Engineer: This site on Bacillus cereus 7-cyano-7-deazaguanine synthase mixes exposed hydrophobic side chains with polar and charged ones. A binder has to cover the former without leaving the latter short of partners.

Target: MKKEKAVVVFSGGQDSTTCLFWAIEQFAEVEAVTFNYNQRHKLEIDCAAKIAKELGIKHTVLDMSLLNQLAPNALTRTDMEITHEEGELPSTFVDGRNLLFLSFAAVLAKQVGARHIVTGVCETDFSGYPDCRDVFVKSLNVTLNLSMDYPFVIHTPLMWIDKAETWKLSDELGAFEFVREKTLTCYNGIIGDGCGECPACQLRKAGLDTYLQEREGANN

Starting 63-residue minibinder: MTLDEALQKWLDALLVGKEVGRWNPDVDDAEIEAHDDLVAAIKAENRRRKIAAGLIGEDDPDR

Backbone model:
Amino acid sequence: MKKEKAVVVFSGGQDSTTCLFWAIEQFAEVEAVTFNYNQRHKLEIDCAAKIAKELGIKHTVLDMSLLNQLAPNALTRTDMEITHEEGELPSTFVDGRNLLFLSFAAVLAKQVGARHIVTGVCETDFSGYPDCRDVFVKSLNVTLNLSMDYPFVIHTPLMWIDKAETWKLSDELGAFEFVREKTLTCYNGIIGDGCGECPACQLRKAGLDTYLQEREGANN
Amino acid sequence: MTLDEALQKWLDALLVGKEVGRWNPDVDDAEIEAHDDLVAAIKAENRRRKIAAGLIGEDDPDR
């Protein structure tokens, strides 16, 4: 796969940045796409743009604000769900967002001659969202190929691993310090290790601590 | 490859991916192959059914 081109769905967080480095290792050419769907994502978009610029990767930001017209009372319920389990910044998004994002990523991929699409979706996430399941992503791939007569391949390198294993992958890629220092997970907008208080920072830290303990044991 | 065979191969590849439980290049390659076979089998079976129904001829391009 080193001789081909990929489009990476990229948000500037730990998971998507690990996927970006994974894609750089697998493919000869890599582009990144970020979806902008409300003003609360400005810090994430700025972080994503800075990472892409530092790595010399072409970065496309697609305006998806029309999705706000489809978001029923998502602010109340999405905020509550995110603060309990996901460890991600609050979202006002409609159900099925990966269906829409991967479809737009596929349109871009065909336009730029990329066969490969890389996304950080993970079925083992405690959220249980149907649009993060392996069978959903693999089924969507079939539909996309039929819809555009194009041989897309959607890659999900994080599908079956947890946060500690995701840190391990970033380290195997030679990107551990970059991912730890440059990415935005924190709900309060603090790049890197974050605020230490929000659920997103707690999940990131738990995985990081688990990985660092594992790495320390392996060195001894 | 028939559509039933391609679908079974595709479902088996997804199961192997879950069983391995992490990214693996051999699993990835097998999933890609099974996916490509399924897409081709869907197209071929759909065309076969159109021909059998008299909606297109054997020499017609895929529509």

Analyst: Every structure and binding outcome here is computed rather than measured.

Engineer: The first step makes Asp26Glu and Asp28Glu in binder helix 2. Asp26 has no lasting target contact, and Asp28 grazes target His155. Weaker or stronger?

Analyst: Slightly stronger, as predicted, so this becomes the template, the best design so far. Glu28 hydrogen-bonds to His155, while Glu26 still lacks a partner. Extra reach at 28 may explain it, though neither substitution is isolated.

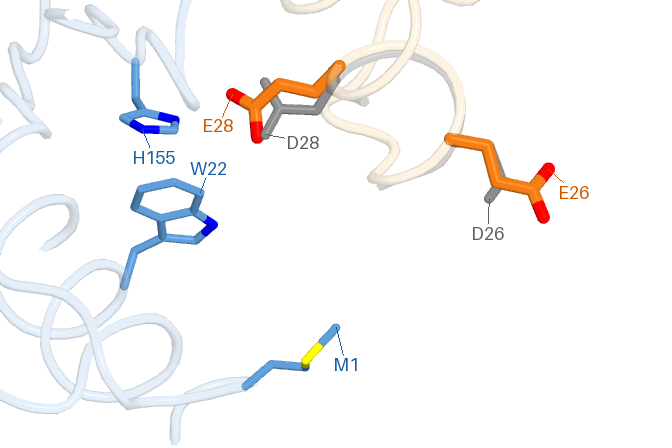
Asp26Glu and Asp28Glu, with old side chains gray, new ones orange, and target Met1, Trp22 and His155 blue. The close-ups each come from a single predicted structure, whose polar contacts are dashed; only those that persist from model to model count as bonds in the text.

Engineer: Binder Lys18, in helix 1, rests against target Trp160. Would Lys18Leu disrupt binding?

Analyst: Yes, predicted binding falls sharply, so Lys18 stays. Leucine still meets Trp160, but binder Val39 and Ile42 lose contact with target Asn145 and Leu146, and binder Glu31 nears the like-charged target Asp134. A long cationic side chain may suit that aromatic ring better.

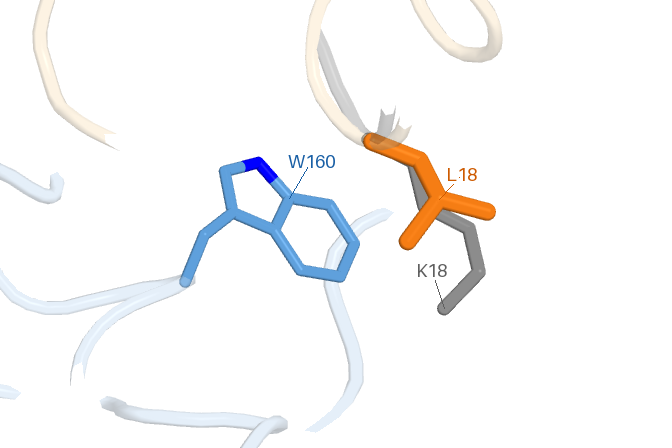
Lys18Leu beside target Trp160.

Engineer: Binder His35, in helix 2, touches target Asn141, Val142 and Asn145, hydrogen-bonding to the last. Does His35Gln improve on the template?

Analyst: Yes, modelled binding improves, and Gln35 is kept. It lies against Asn141 and hydrogen-bonds to the backbone of target Phe152. The flexible amide probably finds a better partner than the ring could.

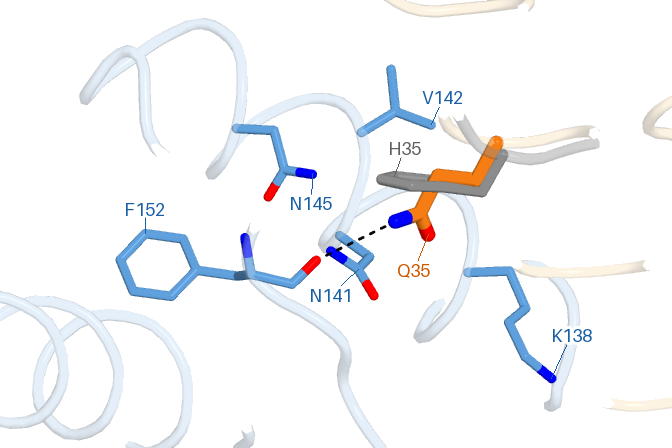
His35Gln with target Asn141, Val142, Asn145 and Phe152.

Engineer: Binder Leu14, in helix 1, sits against target Val135 and Lys138. Does the Leu14Ile variant hold on more tightly?

Analyst: Seemingly not; its predicted grip stays similar, and the template stands. Isoleucine keeps Lys138 but loses Val135. Gains elsewhere, including a salt bridge from binder Glu28 to target Lys2, may compensate.

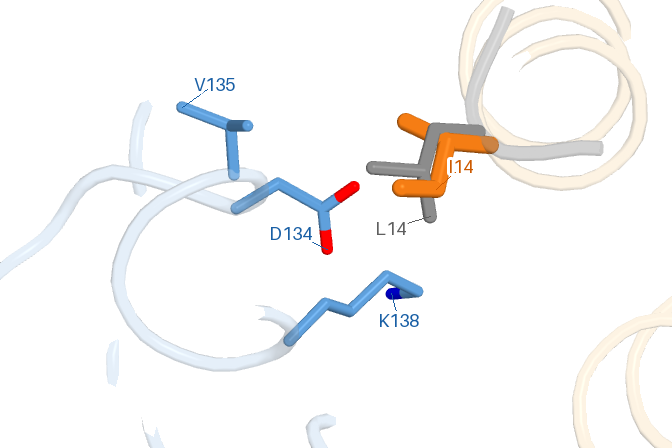
Leu14Ile with target Asp134, Val135 and Lys138.

Engineer: Binder Glu28 both leans on and hydrogen-bonds to target His155. Weaker or stronger with Glu28Asn?

Analyst: Weaker in the prediction, so Glu28 stays. Asparagine only brushes His155, probably because it is too short, and binder Glu31 loses its salt bridge to target Lys138.

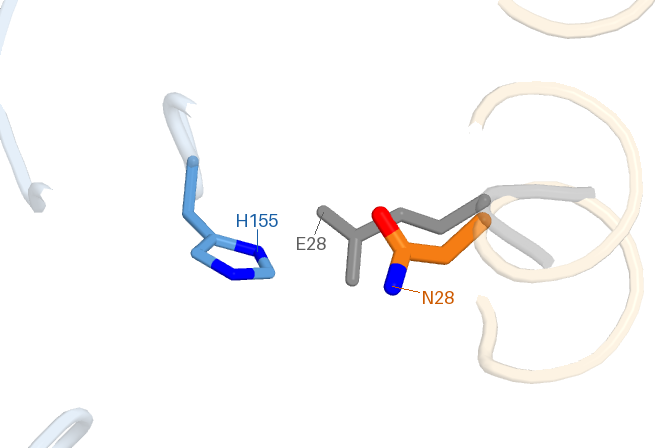
Glu28Asn beside target His155.

Engineer: Binder Gly17, in helix 1, scarcely meets target Trp160. Would Gly17Trp disrupt binding?

Analyst: Yes, computed binding is badly disrupted, and glycine stays. The new ring contacts Trp160, but packing is lost between binder Leu14 and target Val135, and between binder Glu28 and target His155. The bulk likely shifts the binder.

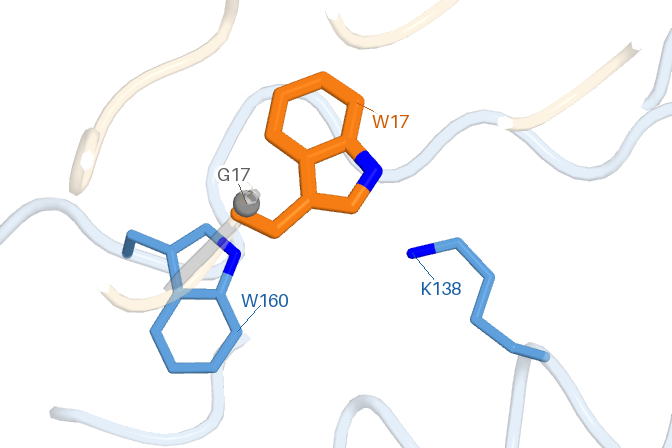
Gly17Trp with target Lys138 and Trp160.

Engineer: The next step pairs Trp23Phe with Glu28His. In the binder's loop, Trp23 touches target Trp22 and Gln26, while Glu28 engages target His155. Is binding improved over the template?

Analyst: No, predicted binding declines steeply, and both are dropped. Phe23 keeps Trp22 but loses Gln26. His28 retains both interactions with His155 and adds target Met1, while binder Arg22 nears the like-charged target Lys168. These contacts don't clearly explain so large a loss, or assign it to either substitution.

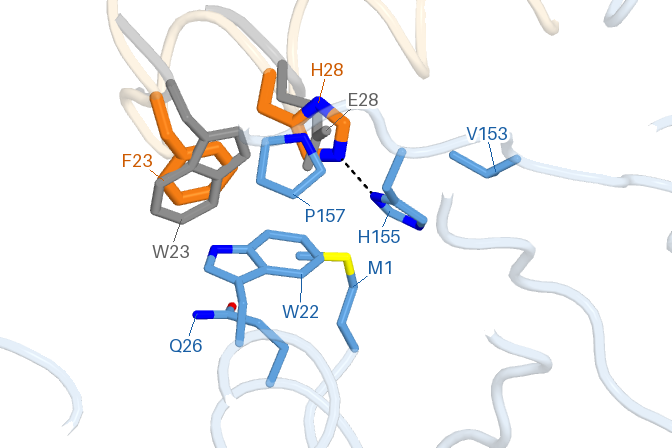
Trp23Phe and Glu28His with target Met1, Trp22, Gln26 and His155.

Engineer: Trp23Val replaces that same ring, and Glu31Gly removes the helix 2 salt bridge to target Lys138. Does the double variant hold on more tightly?

Analyst: Seemingly not; its modelled grip is similar, and neither is kept. Val23 touches target Trp22 and Pro157, Gly31 has no steady partner, and binder Glu28 stops packing against target His155. Both substitutions may be tolerated, or their effects may cancel.

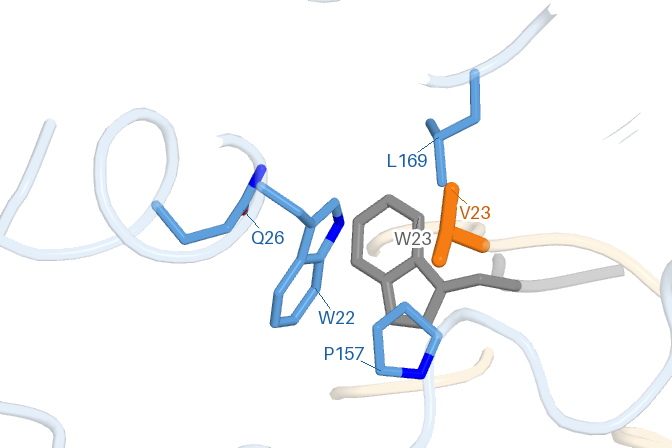
Trp23Val with target Trp22, Gln26 and Pro157.

Engineer: Glu28Leu replaces the binder's hydrogen-bonding partner for target His155. Weaker or stronger?

Analyst: Neither, by prediction, so the template stands. Leucine nestles against target Met1 and His155, suggesting that packing can replace the hydrogen bond. Binder Glu31 again loses its salt bridge, so that loss alone seems unlikely to explain the asparagine result.

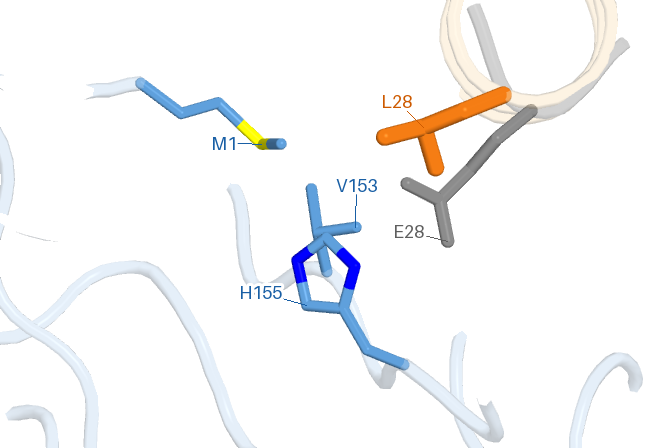
Glu28Leu with target Met1, Val153 and His155.

Engineer: Would Lys18Arg, where the binder's lysine lies on target Trp160, disrupt binding?

Analyst: No, predicted binding looks undisturbed, though lysine remains in the template. Arginine keeps the Trp160 contact. Since leucine does too, length or positive charge probably makes the difference.

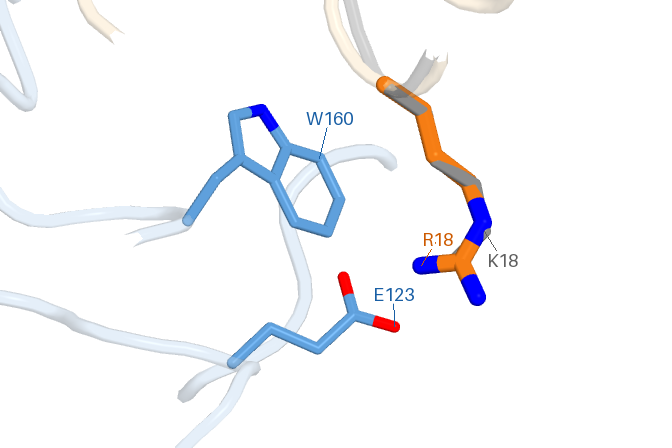
Lys18Arg with target Glu123 and Trp160.

Engineer: Binder Arg22, in the loop, skims target Trp160 and Ile161. Does Arg22Tyr improve on the template?

Analyst: No, computed binding is on a par, and Arg22 stays. Tyrosine skims the same pair, apparently burying too little of its ring to help.

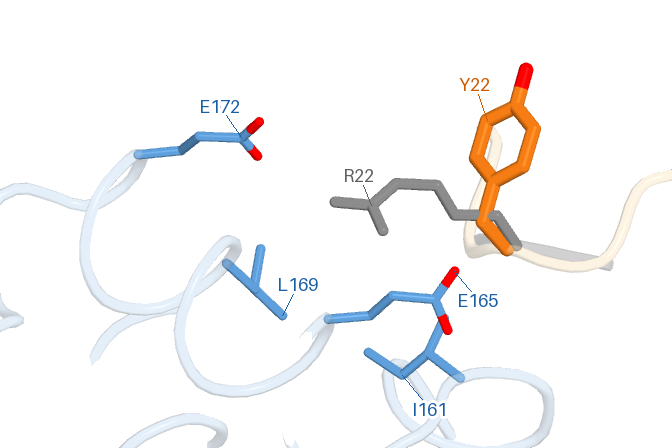
Arg22Tyr with target Ile161, Glu165, Leu169 and Glu172.

Engineer: Binder Glu31 forms that salt bridge with target Lys138. Does the Glu31Gln variant hold on more tightly?

Analyst: Seemingly yes; predicted binding improves, and Gln31 joins the template. It only grazes Lys138, so the contacts don't explain the gain. Perhaps a neutral amide is cheaper to shield from water than a carboxylate.

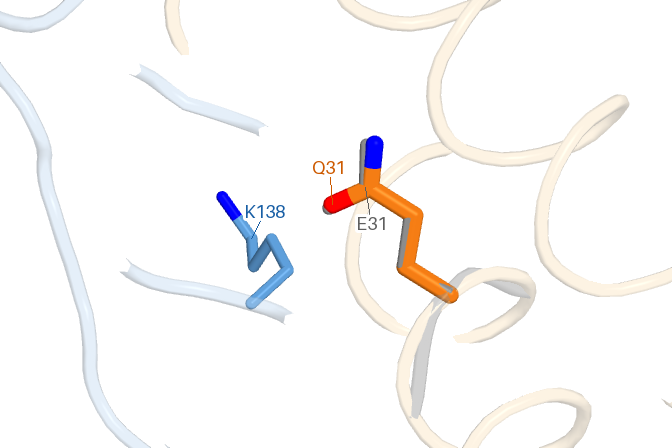
Glu31Gln beside target Lys138.

Engineer: This step combines Trp23Tyr and Lys50Arg. Binder Trp23 lies against target Trp22 and Gln26, while Lys50, in helix 2, has no stable target contact. Weaker or stronger?

Analyst: Neither, as modelled, and the template is unchanged. Tyr23 keeps only Trp22, Arg50 stays unengaged, and binder Gln35 gains a hydrogen bond to target Asn141. The Gln26 contact may therefore be dispensable.

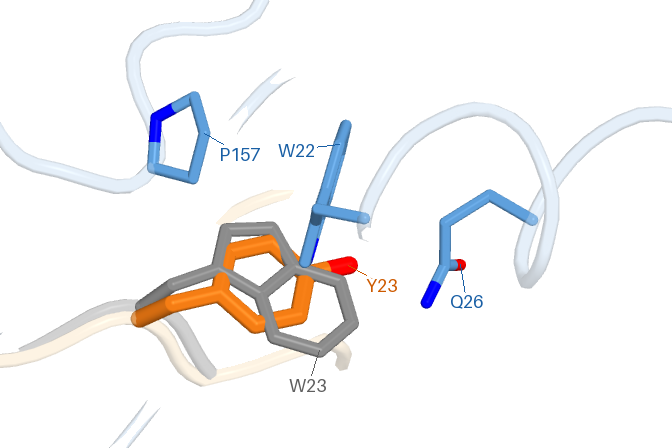
Trp23Tyr with target Trp22, Gln26 and Pro157.

Engineer: Binder Leu14 touches target Val135 and Lys138, and in this template binder Arg22 forms a salt bridge with target Glu172. Would Leu14Met with Arg22Lys disrupt binding?

Analyst: No, predicted binding looks undisturbed, and neither is carried forward. Met14 keeps both contacts. Lys22 gives up the bridge and brushes target Trp160 and Ile161, while binder Asp36 gains one with target Arg115, possibly an even trade.

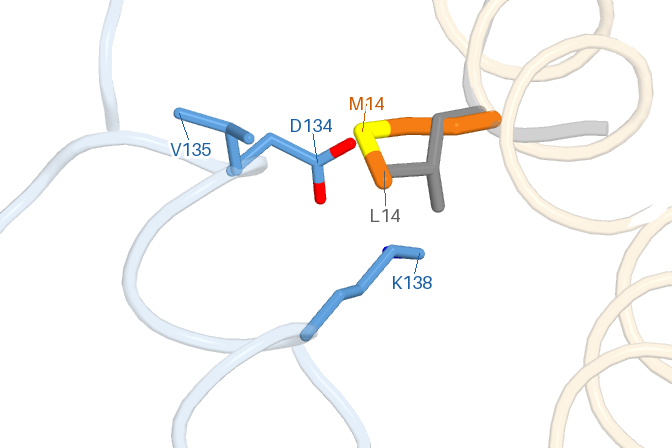
Leu14Met with target Asp134, Val135 and Lys138.

Engineer: Which design is best overall?

Analyst: The one carrying Asp26Glu, Asp28Glu, Glu31Gln and His35Gln. It is predicted to bind far better than the start, with a confidently modelled interface.

Final sequence: MTLDEALQKWLDALLVGKEVGRWNPEVEDAQIEAQDDLVAAIKAENRRRKIAAGLIGEDDPDR

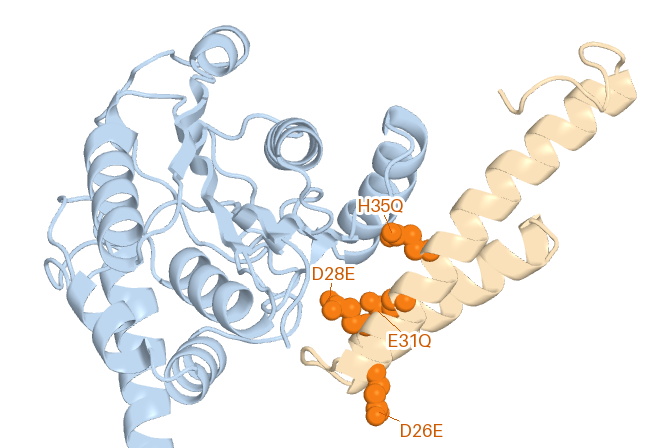
The final complex, with target pale blue, binder pale orange, and side chains that differ from the start as orange spheres.

Engineer: What does this target want from a binder?

Analyst: The predictions favor broad hydrophobic packing. Binder Trp10 and Leu14 cover the target helix around Lys138, Trp23 meets target Trp22, Ile32 meets target Val153, and Val39, Ile42 and Lys43 gather around target Leu146, with Lys43 also bridging to target Asp149. Of these, only 14 and 23 are varied, and both accept some alternatives.

They also favor glutamine at binder position 35 to reach the target backbone, glutamine over glutamate at 31, lysine or arginine at 18, and glutamate or leucine at 28 to engage target His155. They argue against tryptophan in place of Gly17, leucine at 18, short polar residues at 28, and Phe23 combined with His28.